Scientist: The target is a bacterial nucleotidyltransferase: MKLTLQDVVRVVKDNETEIRKFGVQEVYIFGSVARGDSTSSSDVDIFVEFGPSGCDFFTLYDLEKFLEQKLQTRVDVGTKRALHPLLKDKIMREAVRVA

The starting minibinder is: MSEEERPLAEWVRQIDQMLAEYFEQIVDRFKKNPGISPEEKLELIRYKIRLMKRFYRLQEKVLEEINQ

Folding the sequences together gives this model.
Amino acid sequence: MKLTLQDVVRVVKDNETEIRKFGVQEVYIFGSVARGDSTSSSDVDIFVEFGPSGCDFFTLYDLEKFLEQKLQTRVDVGTKRALHPLLKDKIMREAVRVA
Amino acid sequence: MSEEERPLAEWVRQIDQMLAEYFEQIVDRFKKNPGISPEEKLELIRYKIRLMKRFYRLQEKVLEEINQ
Repeated sequence: MKLTLQDVVRVVKDNETEIRKFGVQEVYIFGSVARGDSTSSSDVDIFVEFGPSGCDFFTLYDLEKFLEQKLQTRVDVGTKRALHPLLKDKIMREAVRVA
Repeated sequence: MSEEERPLAEWVRQIDQMLAEYFEQIVDRFKKNPGISPEEKLELIRYKIRLMKRFYRLQEKVLEEINQ
């Protein structure tokens, strides 16, 4: 089954309270879903911003599993902190902020 | 190290530090929770490997941007 940008936005907004409980302050969709060229085999690319304290490994693991459960497909969750400035600019130009 | 390579080397070091911290968190969790199932242990290790691959792909993309 192919997910559209609207599908992913709806799921994120419907679960915003739970997503924020992980410490997430901002959510962005990027990659093939944001460009509109995803396939049924595409991962959903999401990156998030946490507060100044960041997050630990288990928070990332649990958040990624939560989103995979809600979207029923593979999700790659990354953080803005892990992005080199050269890539951050390119990703931010295509990214859609949802929360 | 050239001026262009200085920021990249620092970013690579930061990523390596993050991966090392994540590994220590996993070790600490296994030590504190000896009842964790072998299945859950494997899932956490697989996820760590996925993160490592993701970070290394990002490093390769940065090198491509610099070389263009």

Colleague: All structures and effects on binding here are computed predictions, not measurements.

Scientist: What do the binder substitutions p.Glu43Ala and p.Arg54Gln together do to affinity?

Colleague: They reduce predicted affinity, so the starting design remains the parent. Arg54 forms salt bridges with the target's Glu64 and Asp76 and hydrogen-bonds to its Val77 backbone; the shorter, uncharged glutamine only grazes that area. Ala43 also gives up bonds to the target's Tyr61 and Lys65. Either loss could contribute.

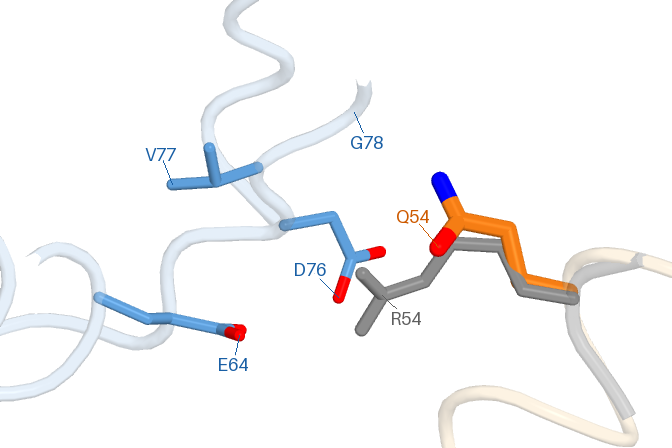
The p.Arg54Gln site near target Glu64, Asp76, Val77 and Gly78, with the old side chain gray, the new one orange and target residues blue. Throughout, dashed lines are the polar contacts of just the one model drawn; the text counts only contacts that most of the models share.

Scientist: With p.Ile15Arg and p.Lys48Phe, would the binder lose grip?

Colleague: No, its predicted grip tightens, and this becomes the parent. In the second helix, Phe48 meets the target's Phe57 as lysine did, but an aromatic ring plausibly suits that hydrophobic neighbor better. In the first helix, Arg15 loses isoleucine's contact with target Ala82. Neither substitution can be credited separately.

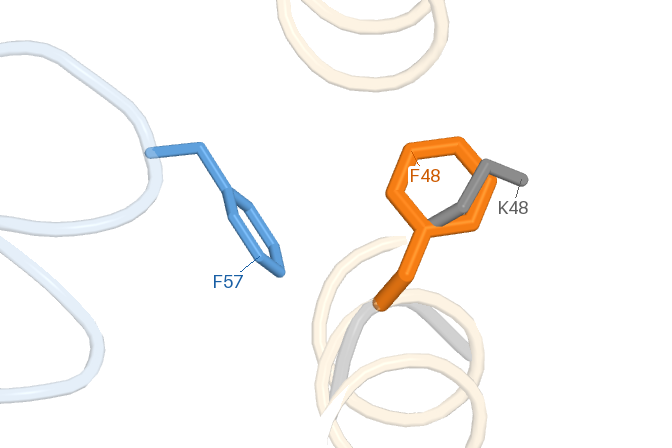
The p.Lys48Phe site beside target Phe57.

Scientist: In which direction do p.Tyr22Asn and p.Glu43Ala push binding?

Colleague: Sharply downward in the prediction, so both are dropped. Tyr22 covers the target's Phe57 and Leu60, whereas the small, polar asparagine reaches only Phe57. Ala43 again cannot hydrogen-bond to target Tyr61. Thinner hydrophobic coverage may matter, though the effects are entangled.

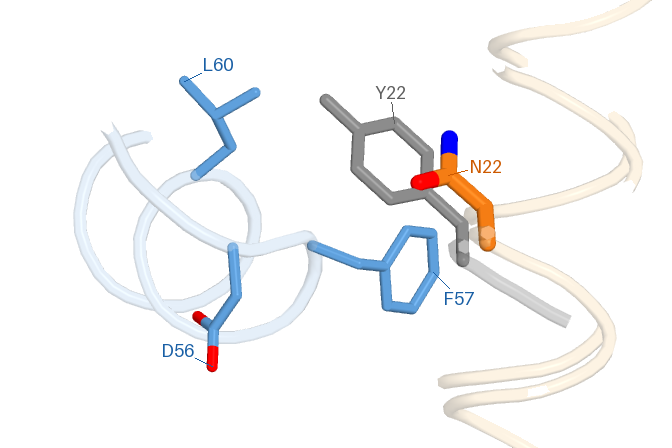
The p.Tyr22Asn site with target Asp56, Phe57 and Leu60.

Scientist: Is p.Leu58Ile harmful or helpful to the complex?

Colleague: Roughly neutral, as modelled, and the parent stays. Leucine rests against the target's Leu83 and Leu87, while isoleucine only brushes Ala82, His84 and Leu87. Close packing here seems dispensable.

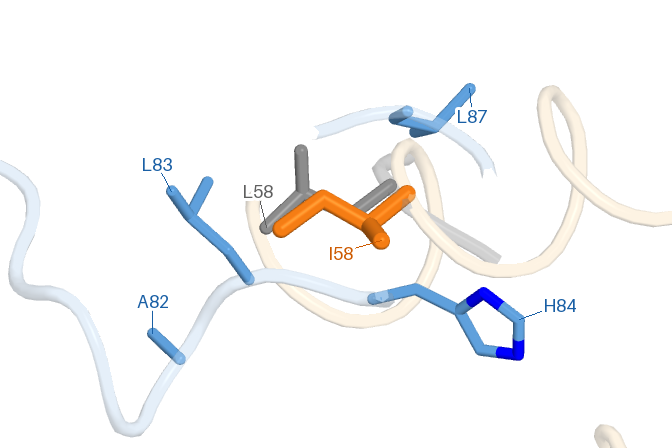
The p.Leu58Ile site with target Ala82, Leu83, His84 and Leu87.

Scientist: Does p.Leu8His make a better or a worse binder?

Colleague: A better predicted binder, and the new parent. Leucine hardly reaches the target's His84; histidine lies against it and adds a hydrogen bond, which leucine's side chain cannot offer. Nearby, the binder's Glu4 gains contact with target Leu86, and its Pro7 and Trp11 with Pro85. The first helix seems to settle against this loop.

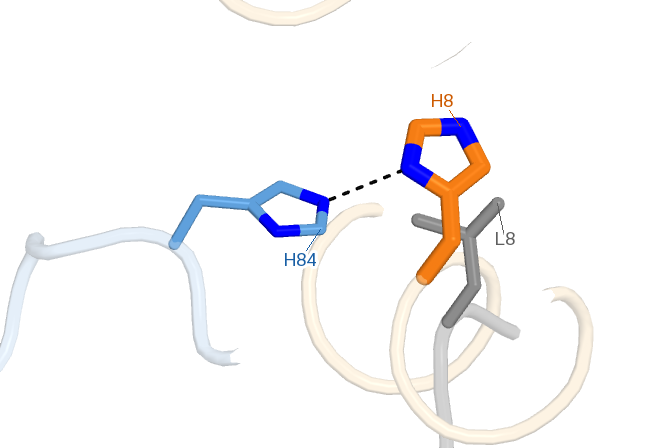
The p.Leu8His site beside target His84.

Scientist: What do p.Glu4Lys and p.Asp16Arg do to affinity?

Colleague: They raise predicted affinity, and both are carried forward. Lys4 touches the target's Leu86 as glutamate did, and position 16 has no lasting contact before or after. The binder's Arg15 now reaches target Ala82, while its Phe55 leaves it. The contacts don't clearly explain the gain, though the added positive charge might contribute.

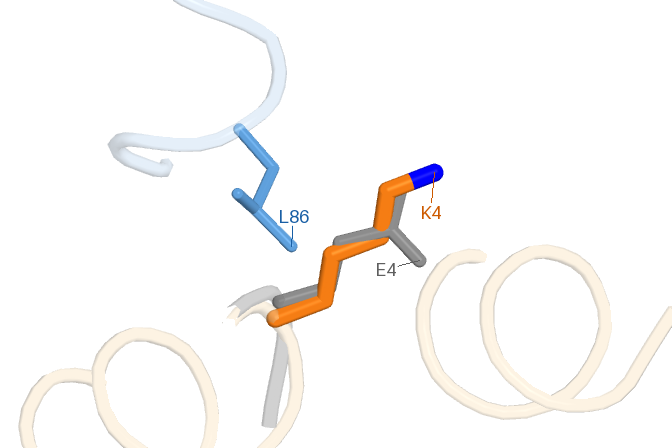
The p.Glu4Lys site beside target Leu86.

Scientist: Would a variant with p.Tyr22Phe and p.Glu40Leu lose grip?

Colleague: Yes, its predicted grip loosens greatly, and the parent stays. The binder shifts on the target, leaving Phe22 away from target Phe57 and Leu60, and binder contacts with target Pro85, Glu64 and Asp76 are lost too. Position 40 makes no persistent contact either way, so the cause of the shift is unclear.

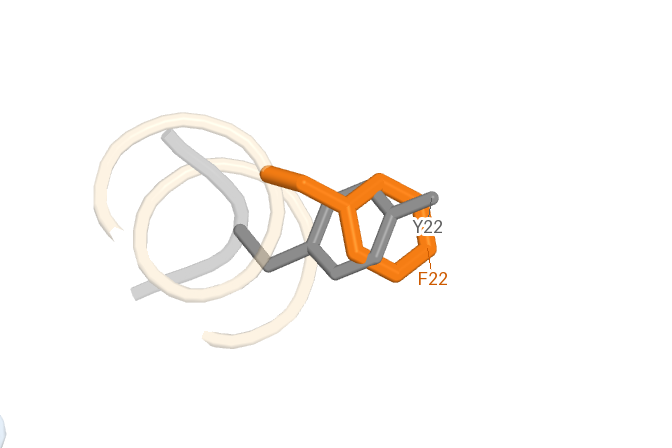
The p.Tyr22Phe site, with the old binder laid onto the new pose and no target residue close enough to draw.

Scientist: In which direction does p.Tyr22Phe alone push binding?

Colleague: Predicted binding stays put, as does the parent. The ring still covers the target's Phe57 and Leu60 and also touches Asp56, so tyrosine's hydroxyl appears unnecessary. That points to p.Glu40Leu, alone or in combination, as the trouble in the previous step.

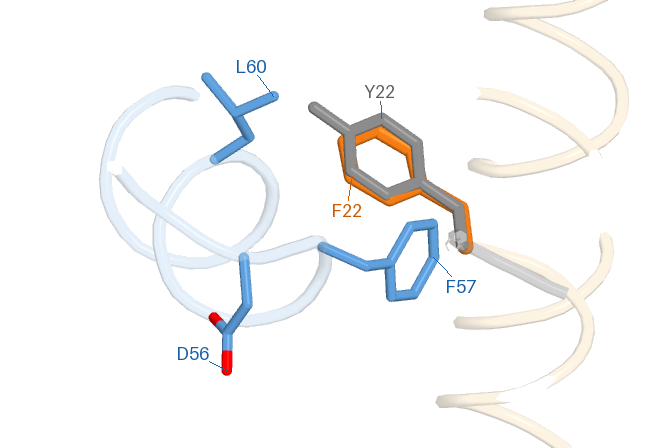
The p.Tyr22Phe site with target Asp56, Phe57 and Leu60.

Scientist: Is p.Tyr47Asn harmful or helpful?

Colleague: Harmful, according to the prediction, so it is dropped. Tyr47 spans the target's Phe57, Leu60, Tyr61 and Glu64. Asparagine keeps Phe57 and Tyr61 and hydrogen-bonds to Glu64, but misses Leu60, and the binder's Leu51 loses target Phe57. A new hydrogen bond apparently cannot replace the ring's broad surface.

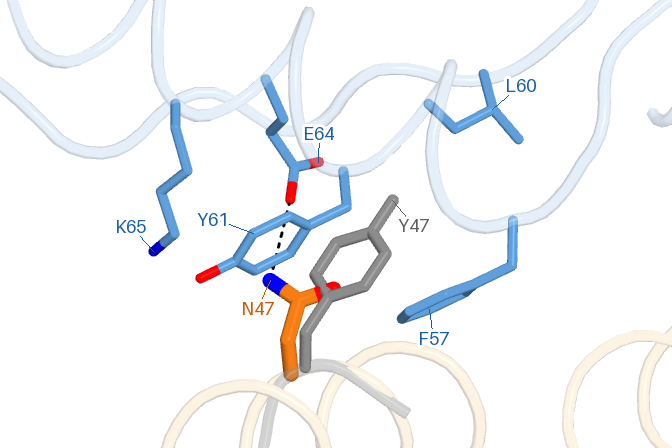
The p.Tyr47Asn site with target Phe57, Leu60, Tyr61, Glu64 and Lys65.

Scientist: Do p.Pro7Trp and p.Tyr22Val make a better or a worse binder?

Colleague: A much worse one in the model, and neither is kept. Trp7 extends proline's contact with target Pro85 to Leu86, but Val22 keeps only target Phe57, losing Leu60. The binder's Gln25, Tyr47 and Phe48 also lose contacts with that pair. As with asparagine, removing the ring at 22 is a suspect, though never an isolated one.

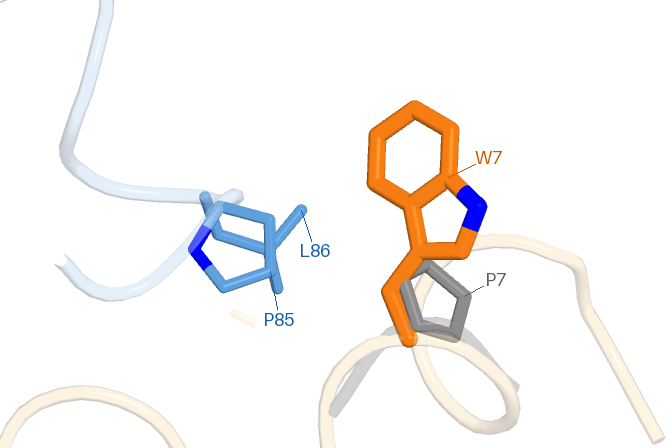
The p.Pro7Trp site with target Pro85 and Leu86.

Scientist: What does p.Glu21Asp do to affinity?

Colleague: It leaves predicted affinity about the same and isn't adopted. Neither acid engages the target consistently, and the charge is conserved.

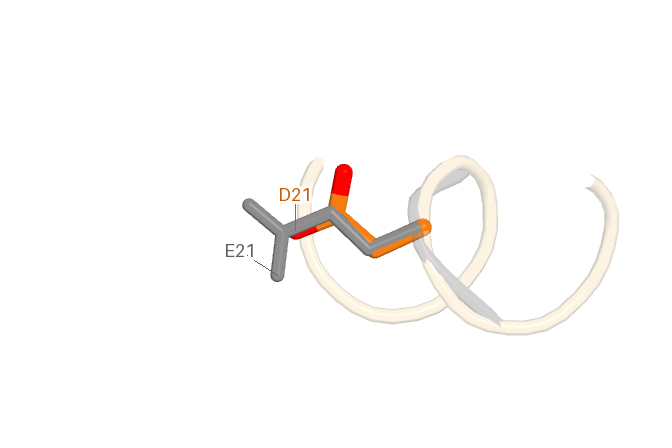
The p.Glu21Asp site, with no target residue close enough to draw.

Scientist: Would the p.Glu43Asp variant lose grip?

Colleague: No, its predicted grip holds, and the parent is unchanged. The shorter aspartate loses the hydrogen bond to the target's Tyr61, suggesting that this bond contributes little. That casts more suspicion on p.Arg54Gln and p.Tyr22Asn in the earlier pairs, though alanine alone is untested.

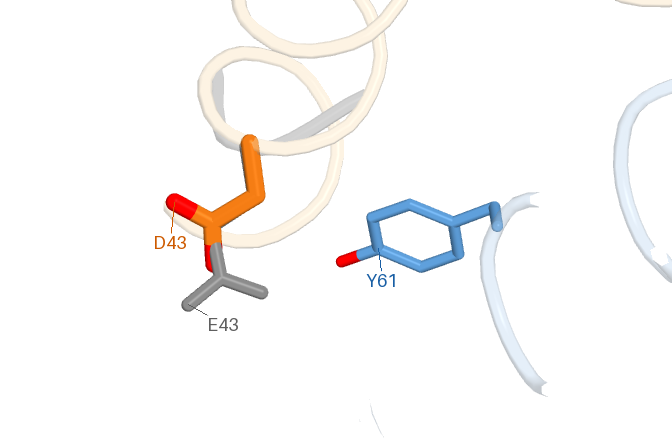
The p.Glu43Asp site near target Tyr61.

Scientist: In which direction does p.Gln25Leu push binding?

Colleague: Downward, in the model, so glutamine stays. It touches the target's Asp56 and hydrogen-bonds to the Phe57 backbone; leucine cannot make that bond and meets target Phe58 instead. The binder's Tyr22 and Tyr47 also lose target Leu60, and its Phe48 loses Phe57. Glutamine may be positioning the surrounding aromatic cluster.

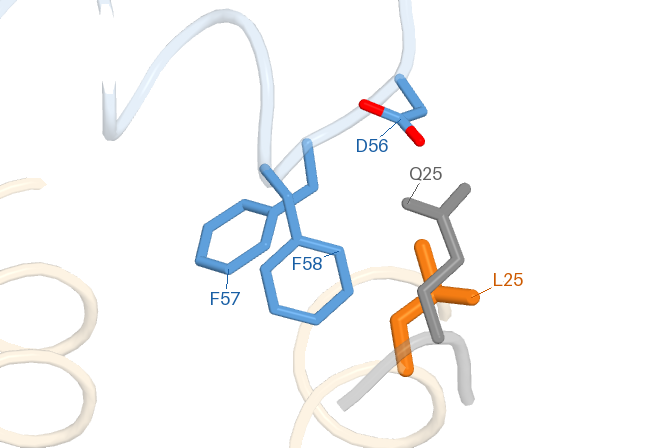
The p.Gln25Leu site with target Asp56, Phe57 and Phe58.

Scientist: Are p.Lys4Arg and p.Glu43Ser harmful or helpful?

Colleague: Neither; the pair is predicted to be roughly neutral and isn't kept. Arg4 preserves the positive charge and the contact with target Leu86, while serine's hydroxyl takes over the hydrogen bond to target Tyr61.

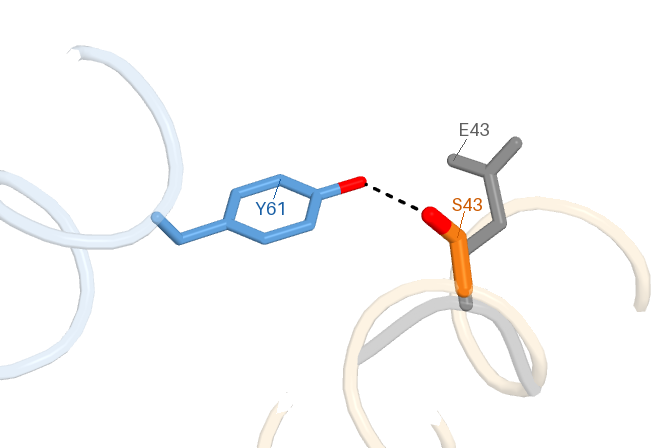
The p.Glu43Ser site beside target Tyr61.

Scientist: Does p.Val62Gln make a better or a worse binder?

Colleague: A comparable one, as computed, so valine stays. Both residues lie against the target's His84 and Leu87, suggesting that this spot accepts a polar side chain if it still supplies packing.

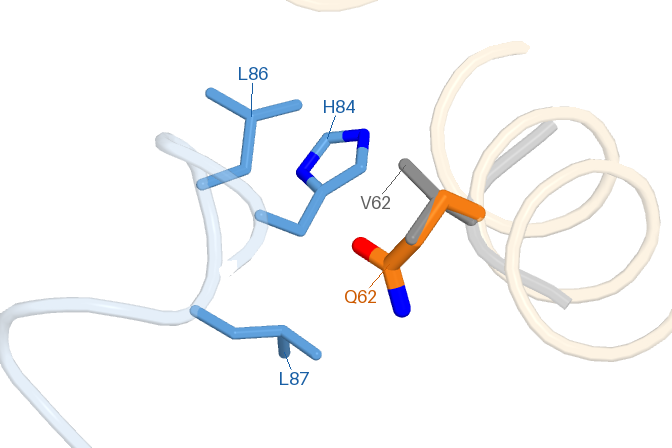
The p.Val62Gln site with target His84, Leu86 and Leu87.

Scientist: What does p.Ile26Met do to affinity?

Colleague: Predicted affinity hardly moves, and the parent stays. Methionine preserves isoleucine's hydrophobic contact with the target's Phe57. The binder's Gln25 also comes to lean on that residue, without evident benefit.

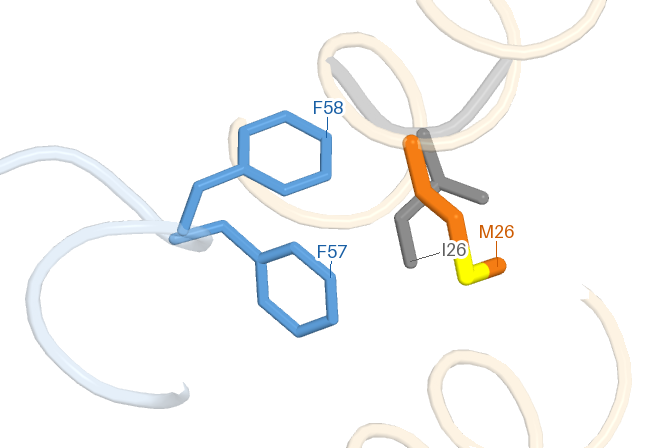
The p.Ile26Met site with target Phe57 and Phe58.

Scientist: With p.Ala9Ile and p.Glu43Asp, would the binder lose grip?

Colleague: No, its expected grip is about the same, and neither is adopted. Position 9 makes no sustained target contact with either side chain, and Asp43 again gives up the bond to target Tyr61 at no apparent cost.

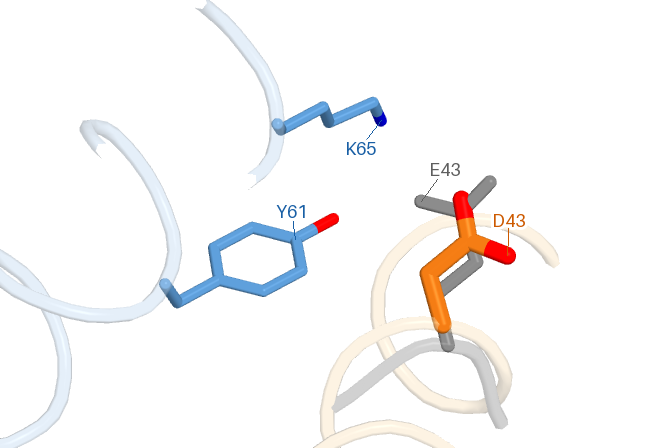
The p.Glu43Asp site near target Tyr61 and Lys65.

Scientist: Which design comes out best overall?

Colleague: The one carrying p.Glu4Lys, p.Leu8His, p.Ile15Arg, p.Asp16Arg and p.Lys48Phe. It is predicted to bind far better than the start, with a confidently modelled interface. Its sequence is: MSEKERPHAEWVRQRRQMLAEYFEQIVDRFKKNPGISPEEKLELIRYFIRLMKRFYRLQEKVLEEINQ

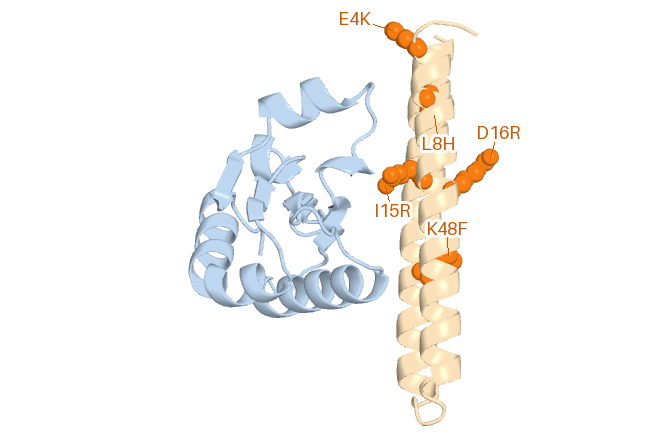
The final complex, with the target pale blue, the binder pale orange and side chains that differ from the start as orange spheres.

Scientist: So what does this target want from a binder?

Colleague: The predictions favor broad hydrophobic coverage of the target's Phe57, Leu60 and Tyr61. On the binder, that means an aromatic ring at 22, tyrosine at 47 and probably phenylalanine at 48, with Gln25 bonding to the target's backbone. They also favor His8 against target His84, alongside the binder's Trp11, and probably Arg54 facing target Glu64 and Asp76. Positive residues at binder positions 4, 15 and 16 accompany gains, but only in paired substitutions.

Binder positions 9, 21, 26, 43, 58 and 62 tolerate the tested alternatives, with Ala43 unresolved. The predictions argue against asparagine at 47 and leucine at 25 and, less directly, against small residues at 22, removing the charge at 54 and leucine at 40.